# Designing a minibinder against a PadR-family regulator

The target is a Micrococcales protein containing the N-terminal domain of a PadR transcription regulator. Its binding site combines helices and loops, with charged side chains lying among hydrophobic ones.

Target sequence: MPSIILGMHNTSAADDLRESWESVFRQGLLTFWTFVVLDEAAGDVGAIRARVEKVTDGAYRPSEQVLYRQLRRHTDVGLVERHQEQSPHGPARNIFSLSKLGRSVLESFAYRNIRAFSDPVVQAIIERGAK

The starting minibinder had 91 residues: NKPLTVRAAFLIDMASWMLQEIREELKKHGYDQYAEIIERIDRAVEEVRDPEILEKFIDLFGEVLEAARKGDGEALKRYIEAAERLADEVR

Backbone model:
């Protein structure tokens, strides 16, 4: 069976190593991207899902179930707020937003852990990877 | 009946995302026989509040992902069964 893998351009060994690293690297960052999009604007689960997929260029495509449960958990612990909004065409919608505490946690996390990616050394590597 | 802590919430976020990745890898490689087991593990994880137990799940899920990506069916079965046993213990 011929192996036609859309979007693959390199040897399968190199792609496998990168994908393995990506799997480990990505395990803790869905919440970061969810909070980033909530910082930008509140929304229902569908809107948040679409924005996470867009801002990550498809790297994160959580199901609505995964995302909704994440949003509810962080509502329970006070990092997210939930408000119901009436809909002219159907049942009320849950609108999620970042709480003041959630925003403070996101800002601290980003400063401590994400800021380093802006270094010119890292940017140069990124430019080479785009080729 | 334990209250959810912030630490447990972040760990469940990670575990839940890894379970979605596991479902996708299992489907990609034709391991559909595990779909119901993964769903049961997913439901169990949502109720766990002990960070040490959540970390054990996360470690097992990392092994499941690695085995699935390599096509190592023996390792895959071993690690899924271990995660199922852990899920049964926390029920």
């Amino acid at each position: 069976m011929p192996s036609i893998i859309l979007g693959m351009h390199n040897t399968s060994a190199a792609d496998d190593l990168r994908e393995s690293w990506e799997s480990v690297f990505r395990q803790g960052l869905l919440t970061f991207w969810t909070f980033v999009v909530l910082d930008e604007a509140a929304g229902d689960v569908g809107a948040i899902r679409a924005r996470v997929e867009k801002v990550t260029d498809g790297a994160y495509r959580p199901s609505e179930q995964v995302l909704y449960r994440q949003l509810r958990r962080h509502t329970d612990v006070g990092l997210v707020e939930r408000h119901q909004e009436q809909s002219p065409h159907g049942p009320a919608r849950n609108i999620f937003s970042l709480s003041k505490l959630g925003r403070s946690v996101l800002e601290s996390f980003a400063y401590r852990n994400i800021r380093a990616f802006s270094d010119p050394v890292v940017q140069a590597i990124i430019e080479r990877g785009a080729k | 009946n334990k209250p959810l802590t912030v630490r447990a919430a972040f760990l469940i976020d990670m575990a839940s995302w890894m379970l979605q990745e596991i479902r996708e890898e299992l489907k990609k490689h034709g391991y559909d026989q595990y779909a119901e087991i993964i769903e049961r593990i997913d439901r169990a994880v949502e109720e766990v509040r002990d960070p040490e137990i959540l970390e054990k799940f996360i470690d097992l899920f990392g092994e499941v992902l690695e085995a699935a990506r390599k096509g190592d069916g023996e390792a895959l079965k071993r690690y899924i069964e271990a995660a199922e046993r852990l899920a049964d213990e926390v029920r």

The binder's helix 1 lay across the site, from target V77 and R73 at one end to the loop around target P62 at the other. Acidic residues on its helix 2 reached target R69 and R73. Each design was made from the best one so far, called the template, and compared with it. All structures here were modeled, and the effects on binding are estimates that no experiment has tested.

## Along helix 1

The binder bearing D13F and L65P was predicted to stick far worse than the template, and it had no reliable bound arrangement. Binder D13 had hydrogen-bonded to target T31 and H74 and formed a salt bridge with R73, none of which phenylalanine can do. Binder L65 had only grazed the target, but proline could have disrupted helix 3. Either substitution might have been responsible.

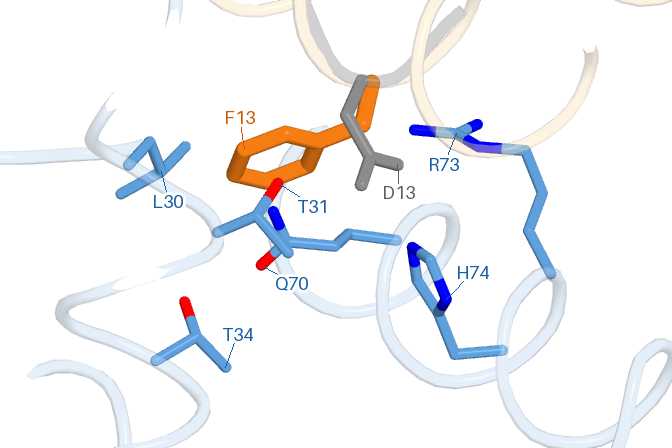
D13F, overlaid on the template's pose near target T31, R73 and H74, with the old side chain gray, the new one orange and target residues blue. These views use one predicted model apiece and draw its polar contacts as dashes; the description keeps to bonds found in a majority of the models.

Our model estimated that A9P with D13S greatly diminished binding, and again it could not place the binder with confidence. Serine is short and uncharged, a poor stand-in for the aspartate. Proline, replacing an alanine that rested on target V77, lacks the backbone NH that a helix needs. The two effects could not be separated.

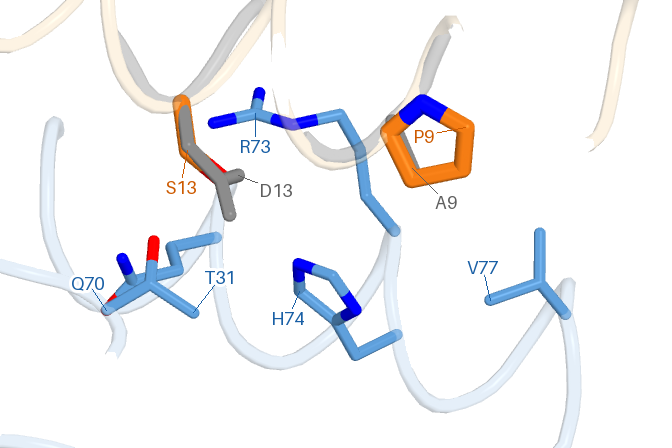
D13S and A9P, overlaid on the template's pose near target T31, R73, H74 and V77.

With I12L and W17Y in place, the binder outperformed the template in the prediction, and both were carried forward. Binder L12 still lay against target R73 and now hydrogen-bonded to it through its backbone. Binder Y17 kept tryptophan's packing against target L30, Y60 and P62, reached V66, and hydrogen-bonded to the R61 backbone. A ring tipped with a hydroxyl plausibly suited this mix of nonpolar side chains and exposed backbone, though either substitution could have contributed. Binder E21 also gained a hydrogen bond to target Q27, while binder R69 came near the like-charged target R26.

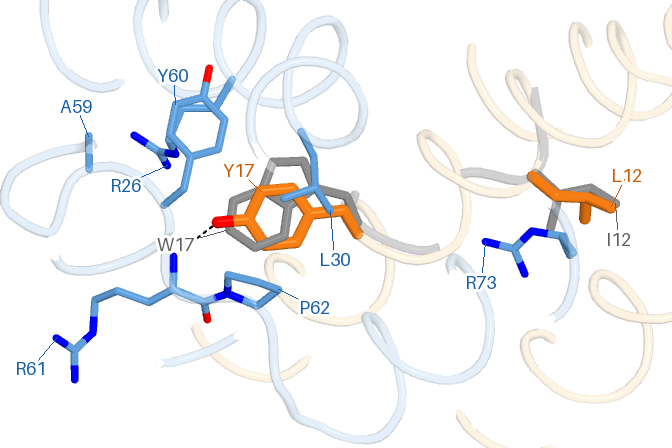
W17Y and I12L among target L30, Y60, R61, P62 and R73.

The design carrying Q20S and R23W was expected to bind far worse than the template. Binder Q20 had hydrogen-bonded to the backbone of target R61 and S63 while lying against P62 and V66. Serine only brushed V66, probably because it was too short, and binder Y17 lost its hold on R61 and V66 as well. The tryptophan, replacing an arginine that hardly met the target, found no lasting contact.

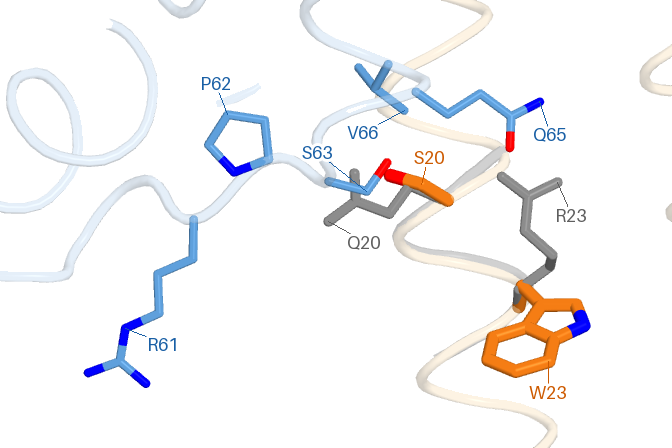
Q20S and R23W near target R61, P62, S63, Q65 and V66.

## Helix 3 and its neighbors

Our model estimated that E21D with R69S left binding about the same, so the template stayed. Binder D21 preserved the salt bridge to target R26 and the hydrogen bond to Q27. Binder S69 gave up a hydrogen bond to target S23 but also removed a positive charge from beside R26, and these changes may have offset each other.

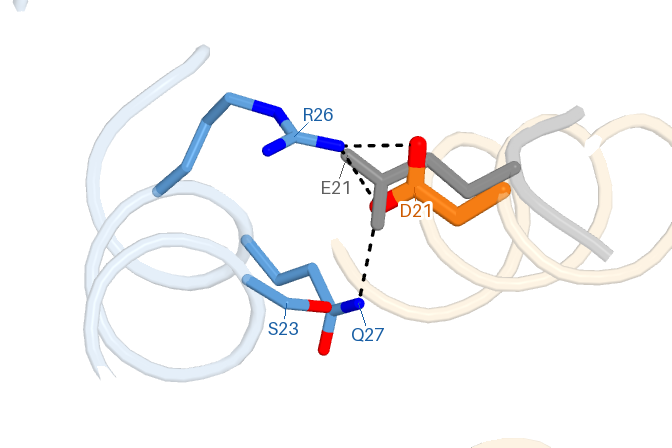
E21D beside target S23, R26 and Q27.

With G71D in place, the predicted binding roughly matched the template's, and the substitution was dropped. Neither glycine nor aspartate at this binder loop position made a persistent contact with the target.

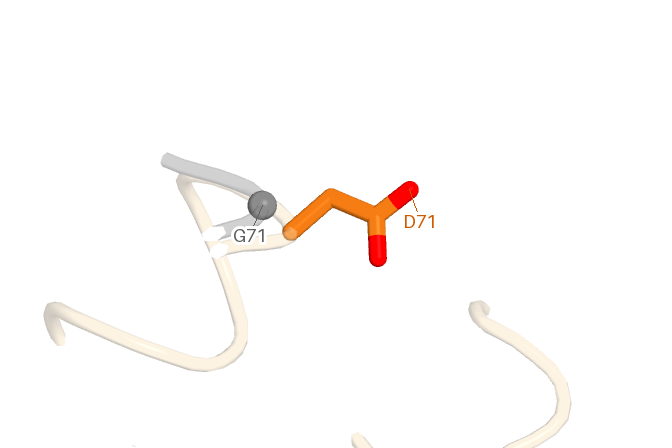
G71D, with no target residue close enough to be drawn.

The binder bearing L65K was predicted to stick better and became the template. Where leucine had skimmed target S23 and Q27, lysine lay against S23 and hydrogen-bonded to its side chain and backbone. Binder R69 shifted from beside target R26 to a salt bridge with E19, although its bond to S23 and that of binder E21 to Q27 were lost. The benefit may have come from this improved charge pairing as much as from the lysine's own contacts.

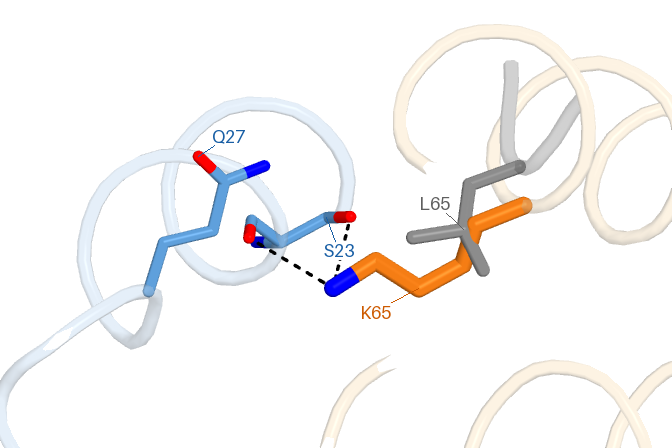
L65K beside target S23 and Q27.

## The central patch and its flanks

Our model estimated that Y17L with E46W sharply diminished binding. Binder L17 still touched target L30 and Y60, but lost P62, V66 and the hydrogen bond to R61. On helix 2, W46 lay against target R69 without the salt bridges that glutamate had made to R69 and R73. Packing and charge pairing were lost together, so neither alone could be blamed.

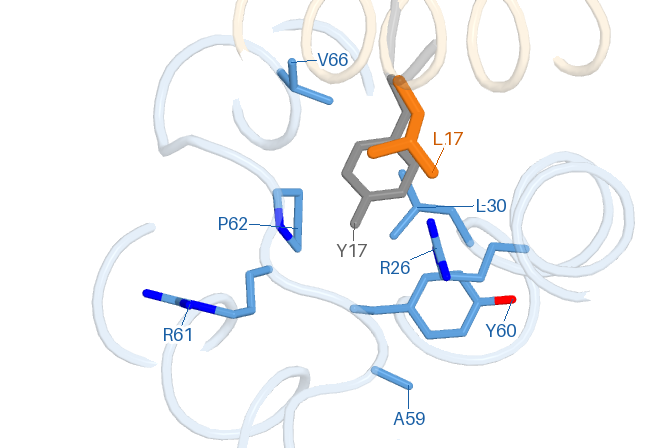
Y17L among target L30, Y60, R61, P62 and V66.

With R78K in place, the binder was computed to perform about as well as the template, which was retained. This swap on helix 4 preserved the charge, and neither side chain engaged the target.

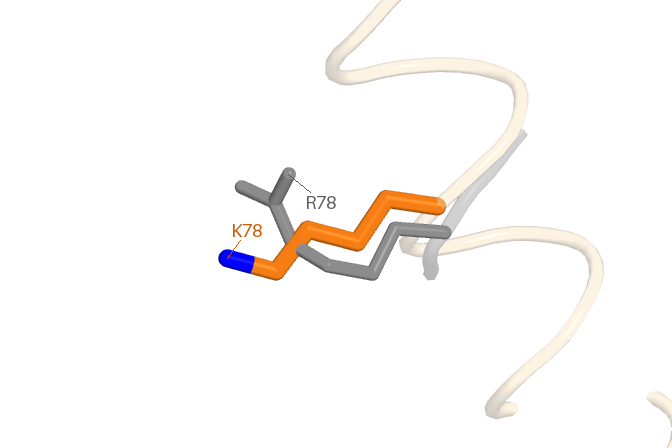
R78K, with no target residue near enough to appear.

The design carrying Y17Q and R69M was expected to stick far worse than the template. Of the tyrosine's partners, glutamine kept only target L30, suggesting that a polar tip could not replace the ring's broad surface. Binder M69 could not form the salt bridge to target E19, and the one between binder E21 and target R26 also disappeared.

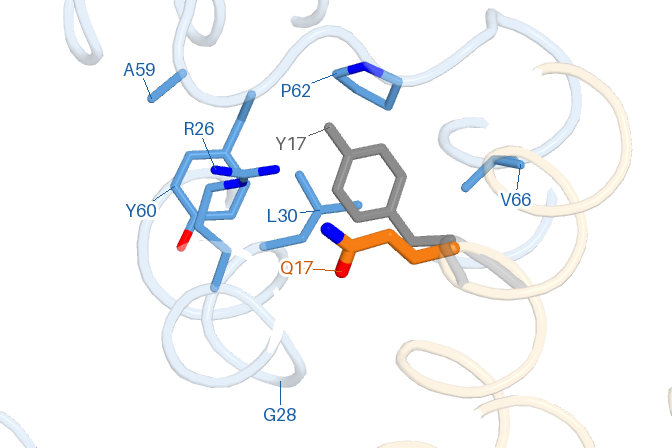
Y17Q near target R26, L30, Y60, P62 and V66.

Our model estimated that L12V with D42N diminished binding. Binder V12 still touched target R73, but the backbone hydrogen bond was gone. Binder N42, similar to aspartate in shape but uncharged, traded the salt bridge with target R69 for a glancing contact. Both changes plausibly loosened the grip on these arginines.

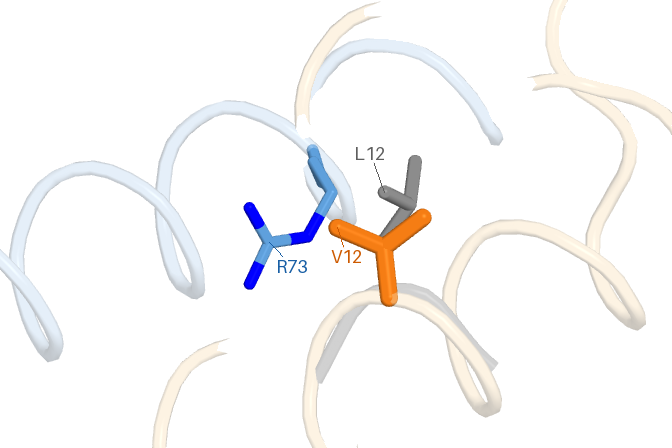
L12V beside target R73.

With L12R alone, the binder fell far short of the template in the prediction. The arginine lay against target R73 but lacked the backbone hydrogen bond. Isoleucine and valine had lacked it too, so the size of the loss more likely reflected placing a positive charge against another.

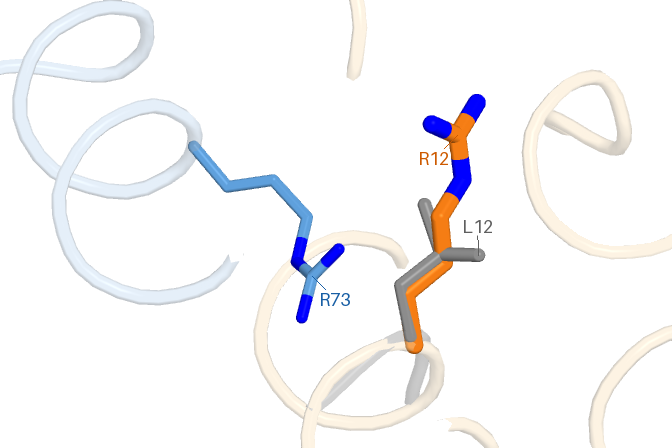
L12R beside target R73.

The binder bearing F10L and Q20L was predicted to stick worse than the template. Binder L10 kept target T31 and H74 but no longer reached L79. Binder L20 lay against target P62, S63 and V66, yet had no polar group for glutamine's hydrogen bonds. Together with the serine design, this suggested that position 20 needed both reach and polarity, although neither substitution there was tried alone.

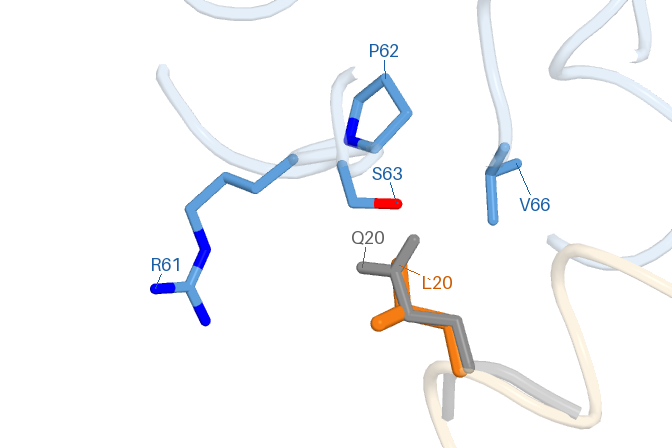
Q20L beside target R61, P62, S63 and V66.

## Around target R26 and the rim

Our model estimated that E21D on its own hardly changed binding, and it was not kept. The shorter side chain still formed the salt bridge to target R26, so either acid appeared adequate.

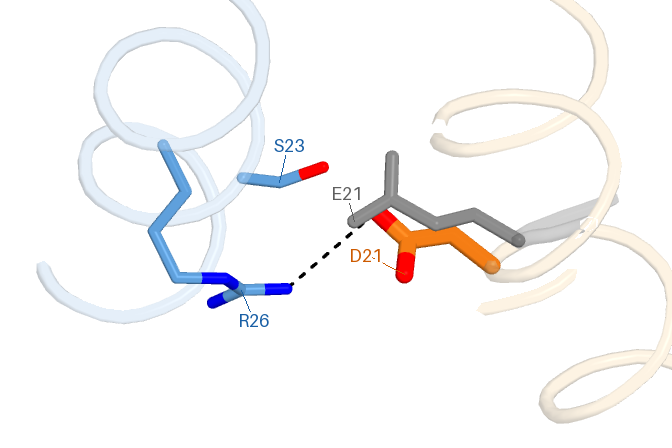
E21D near target S23 and R26.

With M14E and K65Y in place, the binder about equaled the template in predicted binding and did not replace it. Binder E14 touched target Q27 but lost methionine's contact with G28. Binder Y65 rested on target S23 without lysine's hydrogen bonds, while binder R69 gained one to target S20. The lysine's bonds therefore seemed dispensable.

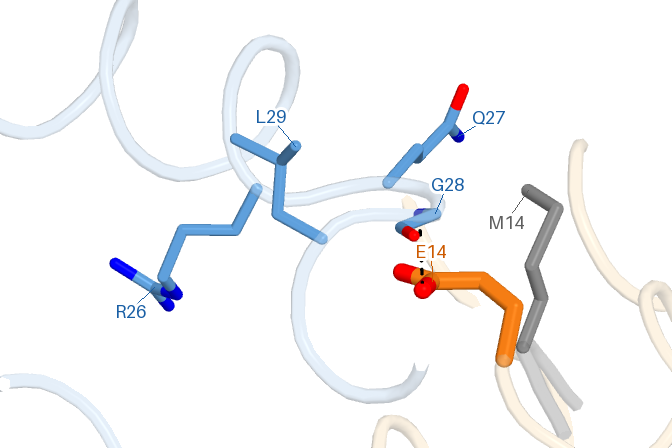
M14E near target R26, Q27, G28 and L29.

The binder bearing Y17K was expected to stick far worse than the template. Lysine lay along target L30, P62 and V66 but lost Y60 and the hydrogen bond to R61. The salt bridge from binder E21 to target R26 went too. This substitution isolated position 17, and with the leucine and glutamine designs it pointed to a need for an aromatic ring. The added positive charge near target R26 may have hurt further.

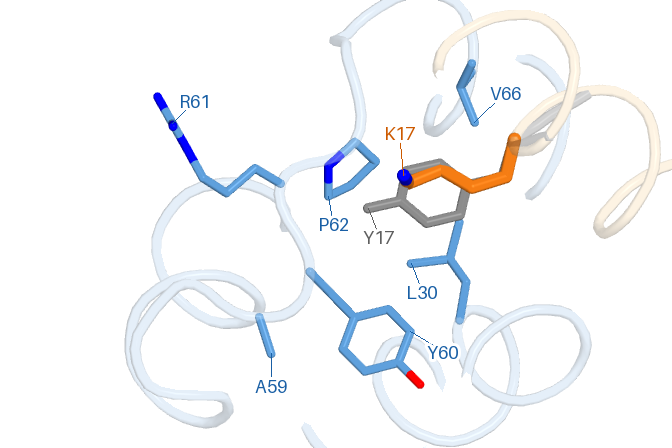
Y17K among target L30, Y60, R61, P62 and V66.

Our model estimated that L4E diminished binding. Binder L4, in the loop before helix 1, had covered target V77 and part of R73. Glutamate made no lasting contact despite the arginine's opposite charge, suggesting that nonpolar packing was what counted at this end.

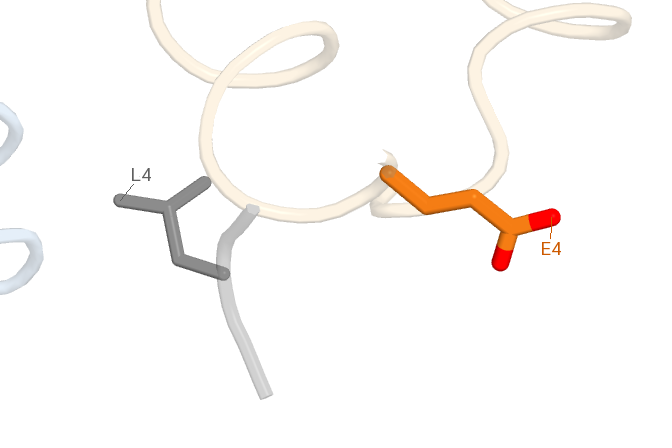
L4E, with the old binder overlaid on the new pose and no target residue close enough to be drawn.

With M14I and D59S in place, the binder outperformed the template in the prediction, and both were kept. Binder I14 touched target Q27 and G28 just as methionine had, and position 59 stayed clear of the target. Binder Y17 gained a hydrogen bond to target R26, while binder K65 lost its contacts with S23. These changes did not clearly explain the gain or show which substitution produced it.

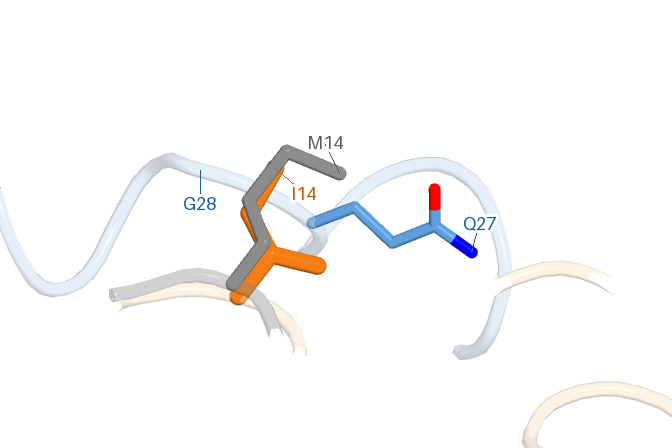
M14I beside target Q27 and G28.

The design carrying K56R and G71D was predicted to stick about as well as the template, which was retained. Neither binder position made a sustained contact with the target before or after the change.

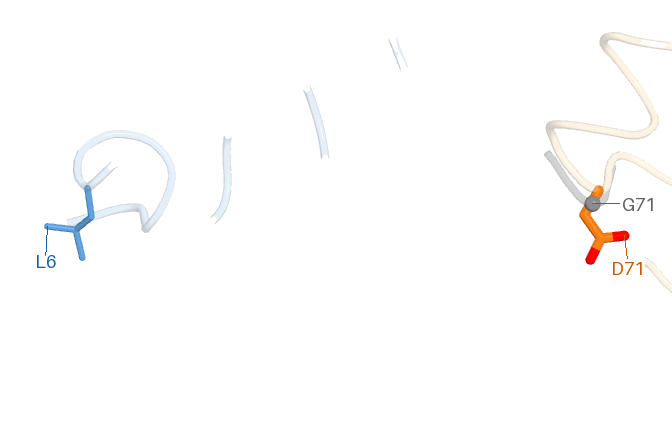
G71D, with target L6 drawn nearby.

## The whole interface

The best design overall carried I12L, M14I, W17Y, D59S and L65K. It had a confidently modeled interface and was predicted to bind far better than the starting binder.

Its sequence was: NKPLTVRAAFLLDIASYMLQEIREELKKHGYDQYAEIIERIDRAVEEVRDPEILEKFISLFGEVKEAARKGDGEALKRYIEAAERLADEVR

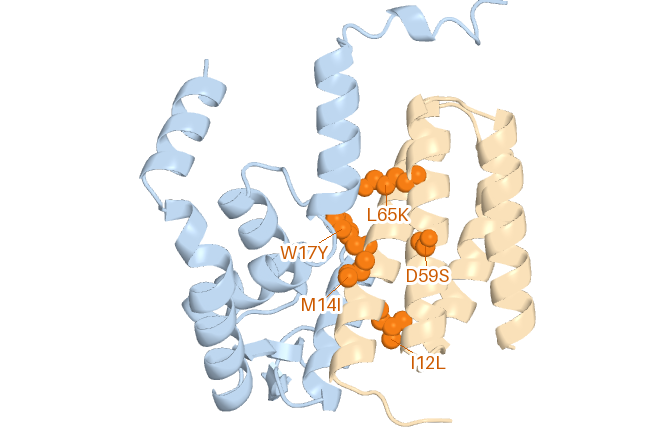
The final complex, with the target pale blue, the binder pale orange and the side chains that differ from the start as orange spheres.

The predictions favored an interface carried by binder helix 1. At its center they favored an aromatic residue at position 17, with tyrosine covering target L30, Y60, P62 and V66 and bonding to the R61 backbone. Beside it, Q20 supplied a long polar side chain for the target's loop. Binder D13 tied together target T31, H74 and R73, though it was only ever replaced alongside a new proline. Nonpolar residues at binder positions 4, 6, 9, 10, 12 and 14 covered the surface from target V77 to Q27.

Around that core, the predictions favored complementary charges: binder D42 and E46 facing target R69 and R73, either acid at position 21 facing target R26, and binder R69 facing target D16 and E19. They disfavored positive charge at binder positions 12 and 17, glutamate at position 4, and designs that gave up the ring at 17, removed the helix 2 salt bridges or put proline inside a helix.